A tryptophan in a loop was the most distinctive residue of the site, which also took in a helix bearing both nonpolar and acidic side chains. The target was a DUF402 domain-containing protein from an unclassified Curtobacterium, and the binder was a helical miniprotein of 67 residues.

Target sequence: MAAPAEEPAVVTIVKRKRPEGTRSWRGYVVAVDERGTWVFTPAGSTHTGTDRSGLTSTCEVAQDDQGRGRHSIVLLPHAAWFVAHWVLDSEYVVHVDIATPPARSGAVWSFDDLELDPLLLQDGSFVVDDEDEFAAACADGRISGTEREAALLAVEALRIEFVSGALVTDGRDHLRASAARPLARL

Starting binder sequence: GMTEEETRELLRYLIEEIREYGEEEFAEVLEKLAEAAFESGSPGYIQYVVNLAQRGLEALERREAER

The two are predicted to dock like this:
């Protein structure tokens, strides 16, 4: 059934892990601007993942520590090496996947996770998670030298973006505006 | 639209302005990003770096104006 004319378009986002594994979820395109495409996923929506053994699992997107799903929005940049996430009532301000630039095919957006996870914490500090996993992936060839350089530069670009504050504010505002809309869970 | 040469000139200008604010580490990161962007040949990535430099300089100018 087609969505009502007033509803935003729905897209599928696919995050790939190397050497294998995927996670996918859906969201509403709530804005497209000079930064990229903003995709909102309502609380109660689900994502599906497939692990190394081929086992498929489904759970709620953006779960808190009690397993409850939360409203979330993602920025899919036009060509930059990251995907940024805001989650309503989160323990952090913004969480970032350093990634290959998101690519679109029809209604499907995809990217490869490159392990590094910059975080902006509520106290304003900038930290980078999973550096050991990143180093291992580089050492065993899962991440190429060119990709390694791009990933590290993306971390430094995000440090700049977080100092300016506009990216953080834009994501927060898009999330809150979208959460106020009566959009059905996906 | 801007040619590649014009874009390189704009980035050089923005980076030098940022360096003049004393933000040498920021300027160095932007130089590396610019090099990577032009090597990639991706117009979107080039534009991202230009926008990042412009936003960065605007933020520095705003901080100075508030003193």
């Amino acid at each position: 059934m087609a969505a009502p004319a007033e509803e935003p378009a729905v897209v599928t986002i696919v995050k790939r892990k190397r050497p294998e594994g995927t996670r996918s979820w859906r969201g509403y395109v709530v804005a497209v601007d000079e930064r990229g495409t903003w995709v909102f996923t309502p609380a109660g929506s689900t994502h599906t993942g497939t692990d190394r053994s081929g086992l498929t699992s489904t759970c709620e997107v953006a779960q808190d520590d009690q397993g409850r799903g939360r409203h979330s929005i993602v920025l899919l940049p036009h060509a930059a090496w990251f995907v940024a996430h805001w989650v309503l009532d989160s323990e952090y301000v913004v969480h970032v996947d350093i990634a290959t630039p998101p690519a679109r095919s029809g209604a499907v957006w995809s990217f490869d996770d490159l392990e590094l996870d910059p975080l902006l914490l509520q106290d304003g500090s900038f930290v980078v998670d999973d550096e050991d996993e990143f180093a291992a992936a580089c050492a065993d060839g899962r991440i190429s030298g060119t990709e390694r350089e791009a990933a590290l530069l993306a971390v430094e670009a995000l440090r700049i973006e977080f100092v300016s504050g506009a990216l953080v504010t834009d994501g927060r505002d898009h999330l809150r505006a979208s959460a106020a809309r009566p959009l059905a869970r996906l | 639209g801007m040619t590649e040469e014009e874009t390189r000139e704009l980035l050089r200008y923005l980076i030098e302005e940022i360096r003049e604010y004393g933000e040498e580490e920021f300027a160095e990161v932007l130089e590396k990003l610019a090099e990577a962007a032009f090597e990639s040949g991706s117009p979107g990535y080039i534009q991202y770096v230009v926008n990042l430099a412009q936003r960065g300089l605007e933020a520095l100018e705003r901080r100075e104006a508030e003193r």

In the starting design, binder helix 2 laid Phe26, Val29, Lys32 and Leu33 along the target helix from Leu153 to Ile160. On binder helix 3, Tyr45 and Tyr48 met the region around target Trp81, Leu52 met the target helix, and Asn51 and Arg55 reached the loop carrying target Glu34. This design served as the first lead. All structures and outcomes were computed rather than measured, so every effect on binding should be read as a prediction.

The p.Gly44Asp/p.Ala59Arg mutant had about the same predicted affinity as the starting design. On helix 3, Gly44 had grazed target Ala79, and Asp44 only grazed His78 and Ala79. Arg59 rested against target Ser164, which alanine had scarcely reached. Meanwhile, binder Tyr48 lost its packing with target Phe82, as did binder Leu52 with Ala157 and Ile160. Gains and losses may have cancelled, and neither mutation was kept.

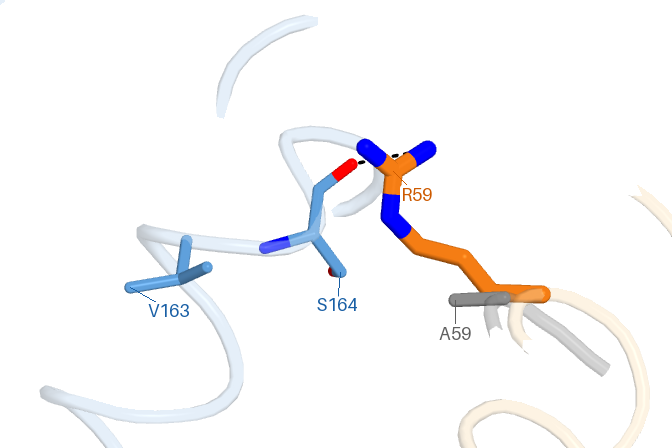
Binder p.Ala59Arg near target Val163 and Ser164, with the old side chain in gray, the new one in orange and target residues in blue. Dashes in these pictures mark polar contacts in a single prediction; some don't hold up in repeat predictions, and the text doesn't count them.

The p.Lys32Gln/p.Leu52Ala mutant was predicted to bind far worse than the current lead. Binder Lys32 had lain against target Leu153, and binder Leu52 against Ala157, Ile160 and Glu161. The mutant could not be placed reliably, so its contacts were unknown. Shortening the leucine plausibly left a gap against the target helix, although the two effects could not be separated.

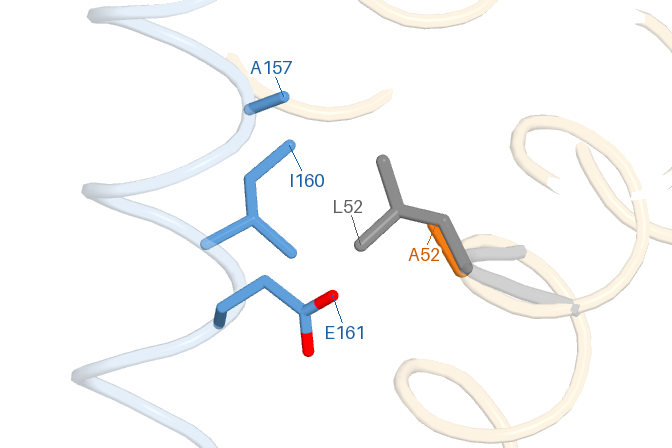
Binder p.Leu52Ala, overlaid on the earlier design's pose, with target Ala157, Ile160 and Glu161.

For p.Arg55Met, the predicted effect was strongly negative. Binder Arg55 had formed salt bridges with target Glu34 and Glu161 while lying against Arg35, despite their like charges. Methionine kept the Arg35 contact but had no charge to offer the glutamates. Binder Asn51 also lost its hydrogen bond to Glu34, and binder Leu52 its contact with Ile160. The salt bridges apparently outweighed any repulsion from Arg35.

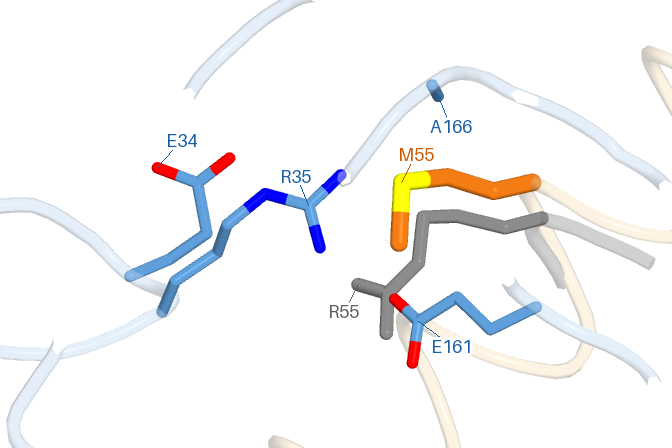
Binder p.Arg55Met with target Glu34, Arg35, Glu161 and Ala166.

Predicted affinity was much lower with p.Val29Ala/p.Arg55His. Val29, on binder helix 2, had sat against target Glu156 and Ile160, and Arg55 had bridged Glu34 and Glu161. No dependable binding arrangement emerged for the mutant. Histidine is shorter than arginine and mostly uncharged at neutral pH, and alanine offers less surface than valine, so either change could have contributed.

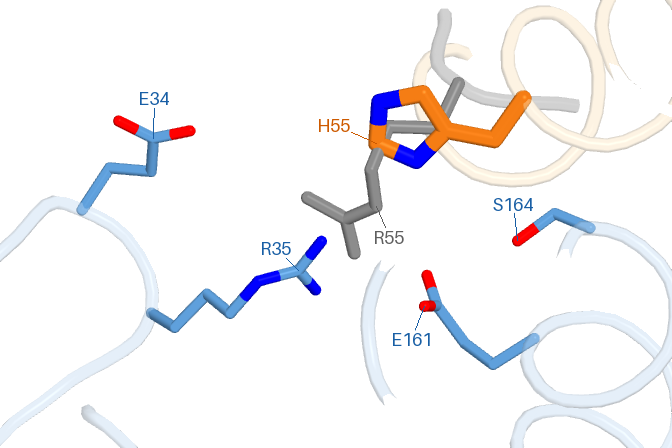
Binder p.Arg55His with target Glu34, Arg35, Glu161 and Ser164.

The p.Arg55Lys mutation was expected to hurt binding greatly. Lysine retained the salt bridge to target Glu34 but lost the one to Glu161, along with the packing against Arg35. The hydrogen bond from binder Asn51 disappeared, as did the contacts of binder Leu52 with Ala157 and Ile160. Positive charge alone thus seemed insufficient. Arginine's broad guanidinium group probably spanned the glutamates in a way that lysine, methionine and histidine could not.

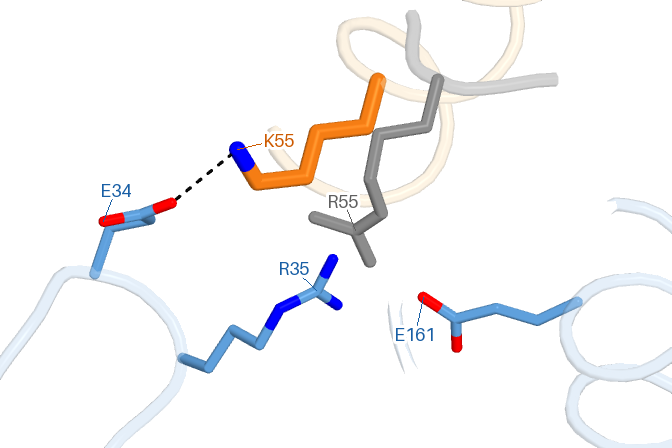
Binder p.Arg55Lys with target Glu34, Arg35 and Glu161.

With p.Lys32Ile/p.Tyr48Trp, the design was predicted to bind much worse. Binder Lys32 had contacted target Leu153, and binder Tyr48 had fitted among Ala80, Phe82 and Ala157. The mutant's position on the target was uncertain. The larger indole may have been too bulky for that space, or the branched isoleucine may have suited helix 2 poorly.

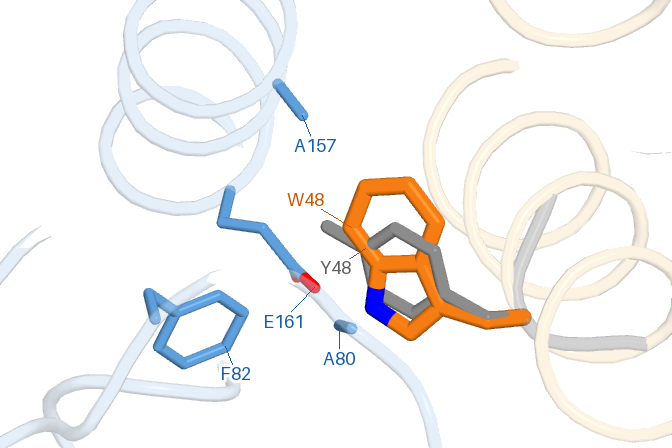
Binder p.Tyr48Trp, superimposed on the earlier design's pose, with target Ala80, Phe82, Ala157 and Glu161.

The p.Ala36Phe mutant had higher predicted affinity and became the current lead. Ala36, on binder helix 2, had only brushed target Leu153. The phenyl ring reached Thr146, Glu149, Ala150 and Leu153, extending the interface along the target helix, and binder Tyr45 gained packing with Ala79 and Ala80. The benefit probably came from burying nonpolar surface that a methyl group had left uncovered.

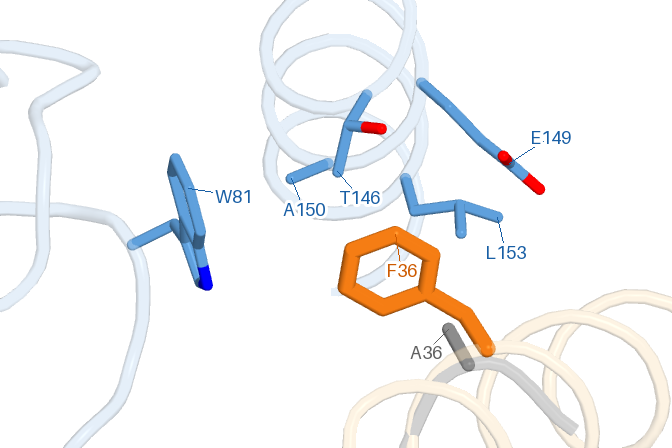
Binder p.Ala36Phe with target Trp81, Thr146, Glu149, Ala150 and Leu153.

The predicted effect of p.Lys32Trp was roughly neutral. In the current lead, binder Lys32 made only glancing contact with target Leu153. Tryptophan lay against Glu149 and Leu153 and formed a hydrogen bond to Glu149. The contacts did not explain why this brought no clear gain, and lysine was retained.

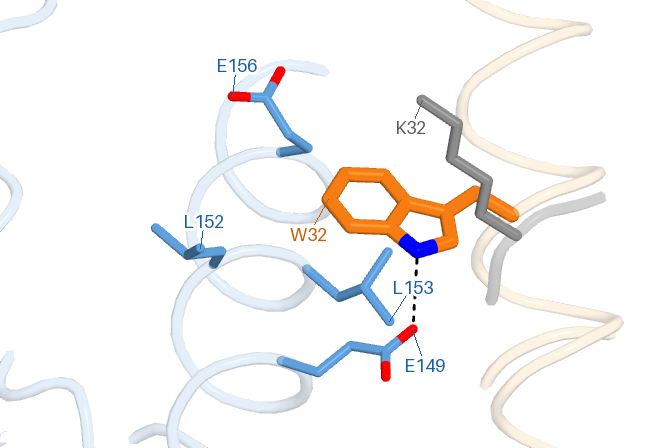
Binder p.Lys32Trp with target Glu149, Leu152, Leu153 and Glu156.

The p.Tyr45Lys/p.Tyr48Phe pair was expected to hurt considerably. Binder Tyr45 had covered target Ala79, Ala80 and Trp81, while binder Tyr48 had met Ala80 and Phe82. The mutant complex was too uncertain for contacts to be assigned. One mutation replaced an aromatic ring with a flexible charged chain and the other removed a hydroxyl, and either might have loosened the fit to this loop.

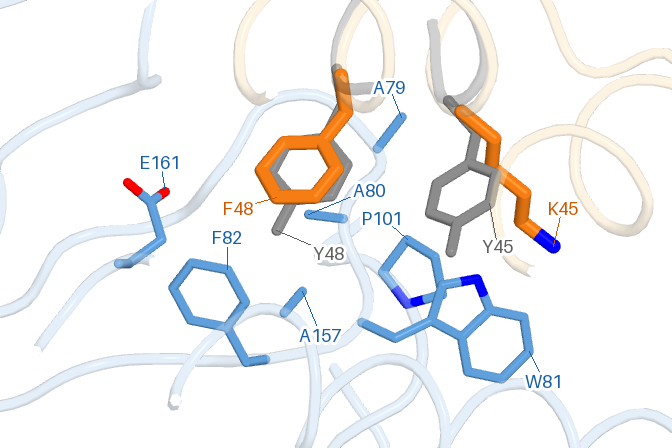
Binder p.Tyr45Lys/p.Tyr48Phe, overlaid on the earlier design's pose, with target residues including Ala79, Ala80, Trp81 and Phe82.

The p.Leu33Met/p.Ala59Glu mutant was predicted to bind better, and both mutations were carried forward with Phe36. Met33, on binder helix 2, contacted target Leu153 and Ala157 just as leucine had, and Glu59, like alanine, only skimmed Ser164. Binder Lys32 regained its packing with Leu153, whereas Tyr45 lost target Ala79 and Ala80, and Leu52 lost target Ala157. These shifts did not account for the gain, and neither mutation could be credited alone.

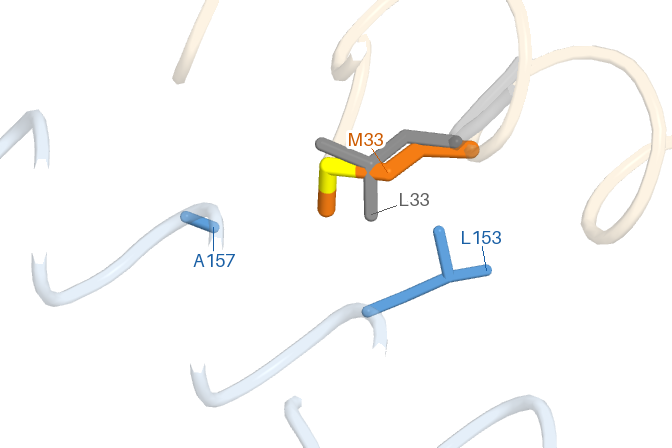
Binder p.Leu33Met with target Leu153 and Ala157.

For p.Glu25Lys/p.Phe36Ala, predicted affinity was far lower than that of the current lead. Glu25, on binder helix 2, had lightly touched target Ile160, and Lys25 found no lasting partner. Ala36 gave up the ring's contacts with Thr146, Glu149 and Ala150 and hardly reached Leu153. Given the earlier gain from p.Ala36Phe alone, losing the ring was the likelier cause, though Lys25 could have contributed.

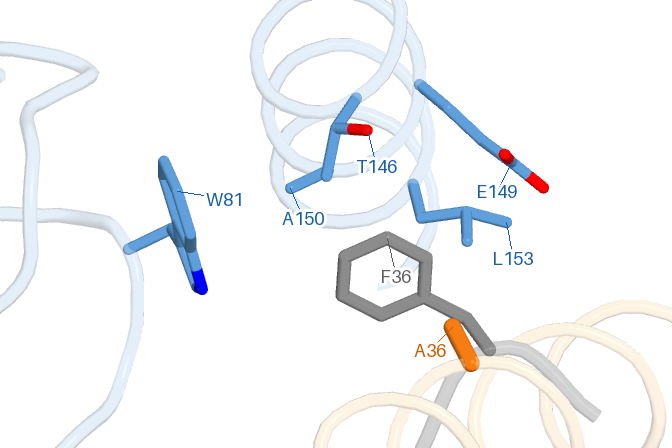
Binder p.Phe36Ala with target Trp81, Thr146, Glu149, Ala150 and Leu153.

The p.Leu60Ala mutation left predicted affinity essentially unchanged and was not adopted. Neither side chain at this position on binder helix 3 made persistent contact with the target, which probably explained the tolerance.

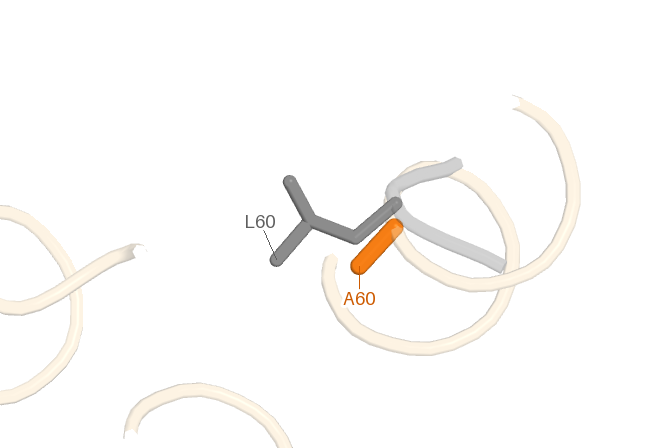
Binder p.Leu60Ala, with no target residue near enough to be drawn.

The p.Glu25Arg mutant was predicted to bind about as well as the current lead. Binder Arg25 exchanged glutamate's marginal contact with target Ile160 for a salt bridge to Glu156, but it also approached the positively charged target Arg159. Attraction and repulsion may have offset each other, and Glu25 stayed.

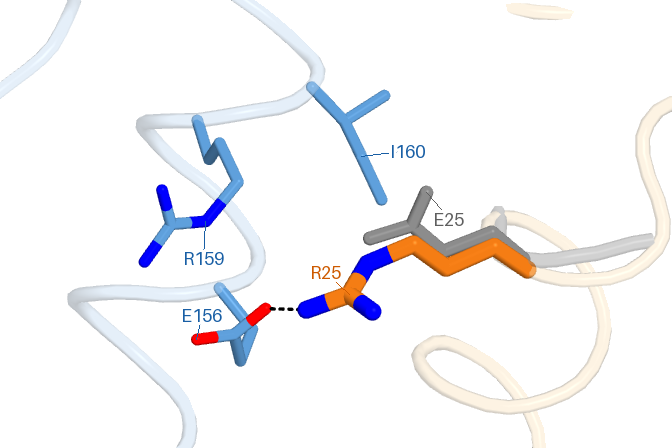
Binder p.Glu25Arg with target Glu156, Arg159 and Ile160.

The p.Glu59Asp mutation was expected neither to help nor to hurt. Both acidic side chains only grazed target Ser164, so the difference in length seemed unimportant at this edge of the interface. The binder kept Glu59.

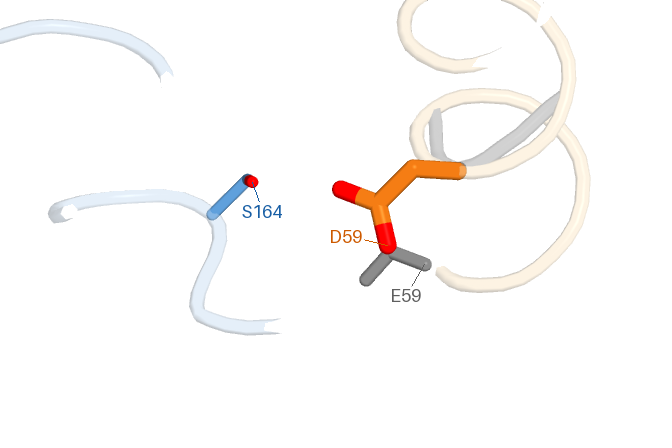
Binder p.Glu59Asp beside target Ser164.

With p.Arg63Gln, the predicted effect was negligible. Arg63, late in binder helix 3, had brushed target Val163 and Ser164, and glutamine made no sustained contact. Binder Tyr45 regained its packing with Ala79. Position 63 appeared to be peripheral, and the current lead was unchanged.

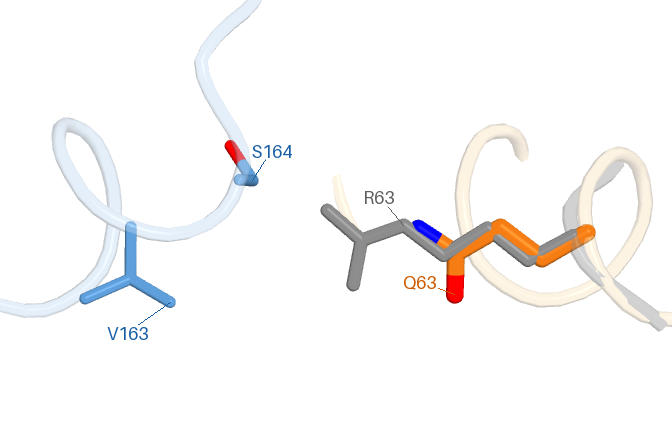
Binder p.Arg63Gln with target Val163 and Ser164.

The p.Phe36Asn mutant had much lower predicted affinity. Where the ring had covered target Thr146, Glu149, Ala150 and Leu153, asparagine made only faint contact with Glu149 and Leu153. Binder Val29 also lost its packing with Ile160. Like alanine, this small side chain probably could not cover the patch, and its polar amide was a poor match for leucine and alanine neighbors.

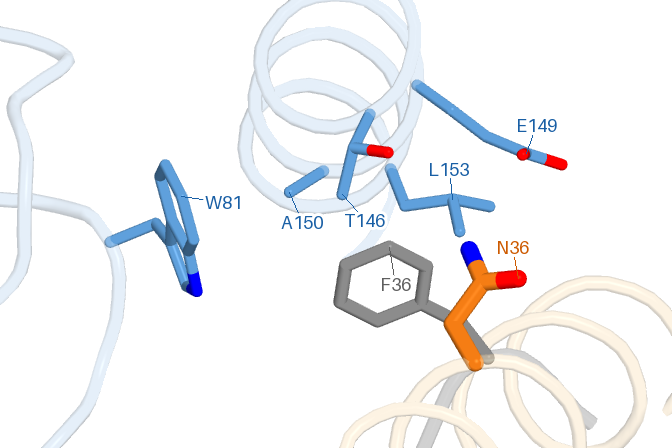
Binder p.Phe36Asn with target Trp81, Thr146, Glu149, Ala150 and Leu153.

The best design overall was p.Leu33Met/p.Ala36Phe/p.Ala59Glu. It was predicted to bind far better than the starting design, and its interface was modeled with confidence.

Final binder sequence: GMTEEETRELLRYLIEEIREYGEEEFAEVLEKMAEFAFESGSPGYIQYVVNLAQRGLEELERREAER

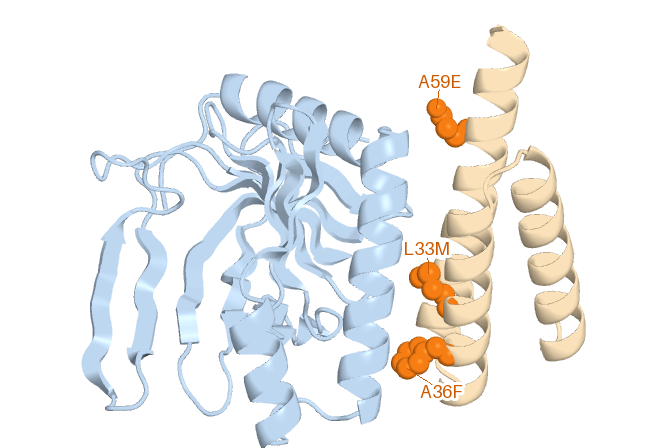
The final complex, with the target in pale blue, the binder in pale orange and the side chains that differ from the start as orange spheres.

Taken together, the predictions favored a binder with arginine at position 55, bridging target Glu34 and Glu161, and a large nonpolar side chain, here phenylalanine, at position 36, covering target Thr146, Glu149, Ala150 and Leu153. Between these anchors, the favored design set nonpolar Phe26, Val29, Met33 and Leu52 against the target helix. It also placed Tyr45 and Tyr48 against target Trp81 and Ala80, with Asn51 hydrogen-bonded to Glu34. Support for these other positions, including the pairing of Met33 with Glu59, came only from contacts or combined mutations.

The changes tried singly at binder positions 25, 32, 59, 60 and 63 made little predicted difference, even when they added a salt bridge or hydrogen bond. The predictions argued against replacing Arg55, even with lysine, and against a small or polar residue at position 36. More tentatively, they disfavored trimming Val29 or Leu52 and altering the tyrosines that faced the target's Trp81 loop.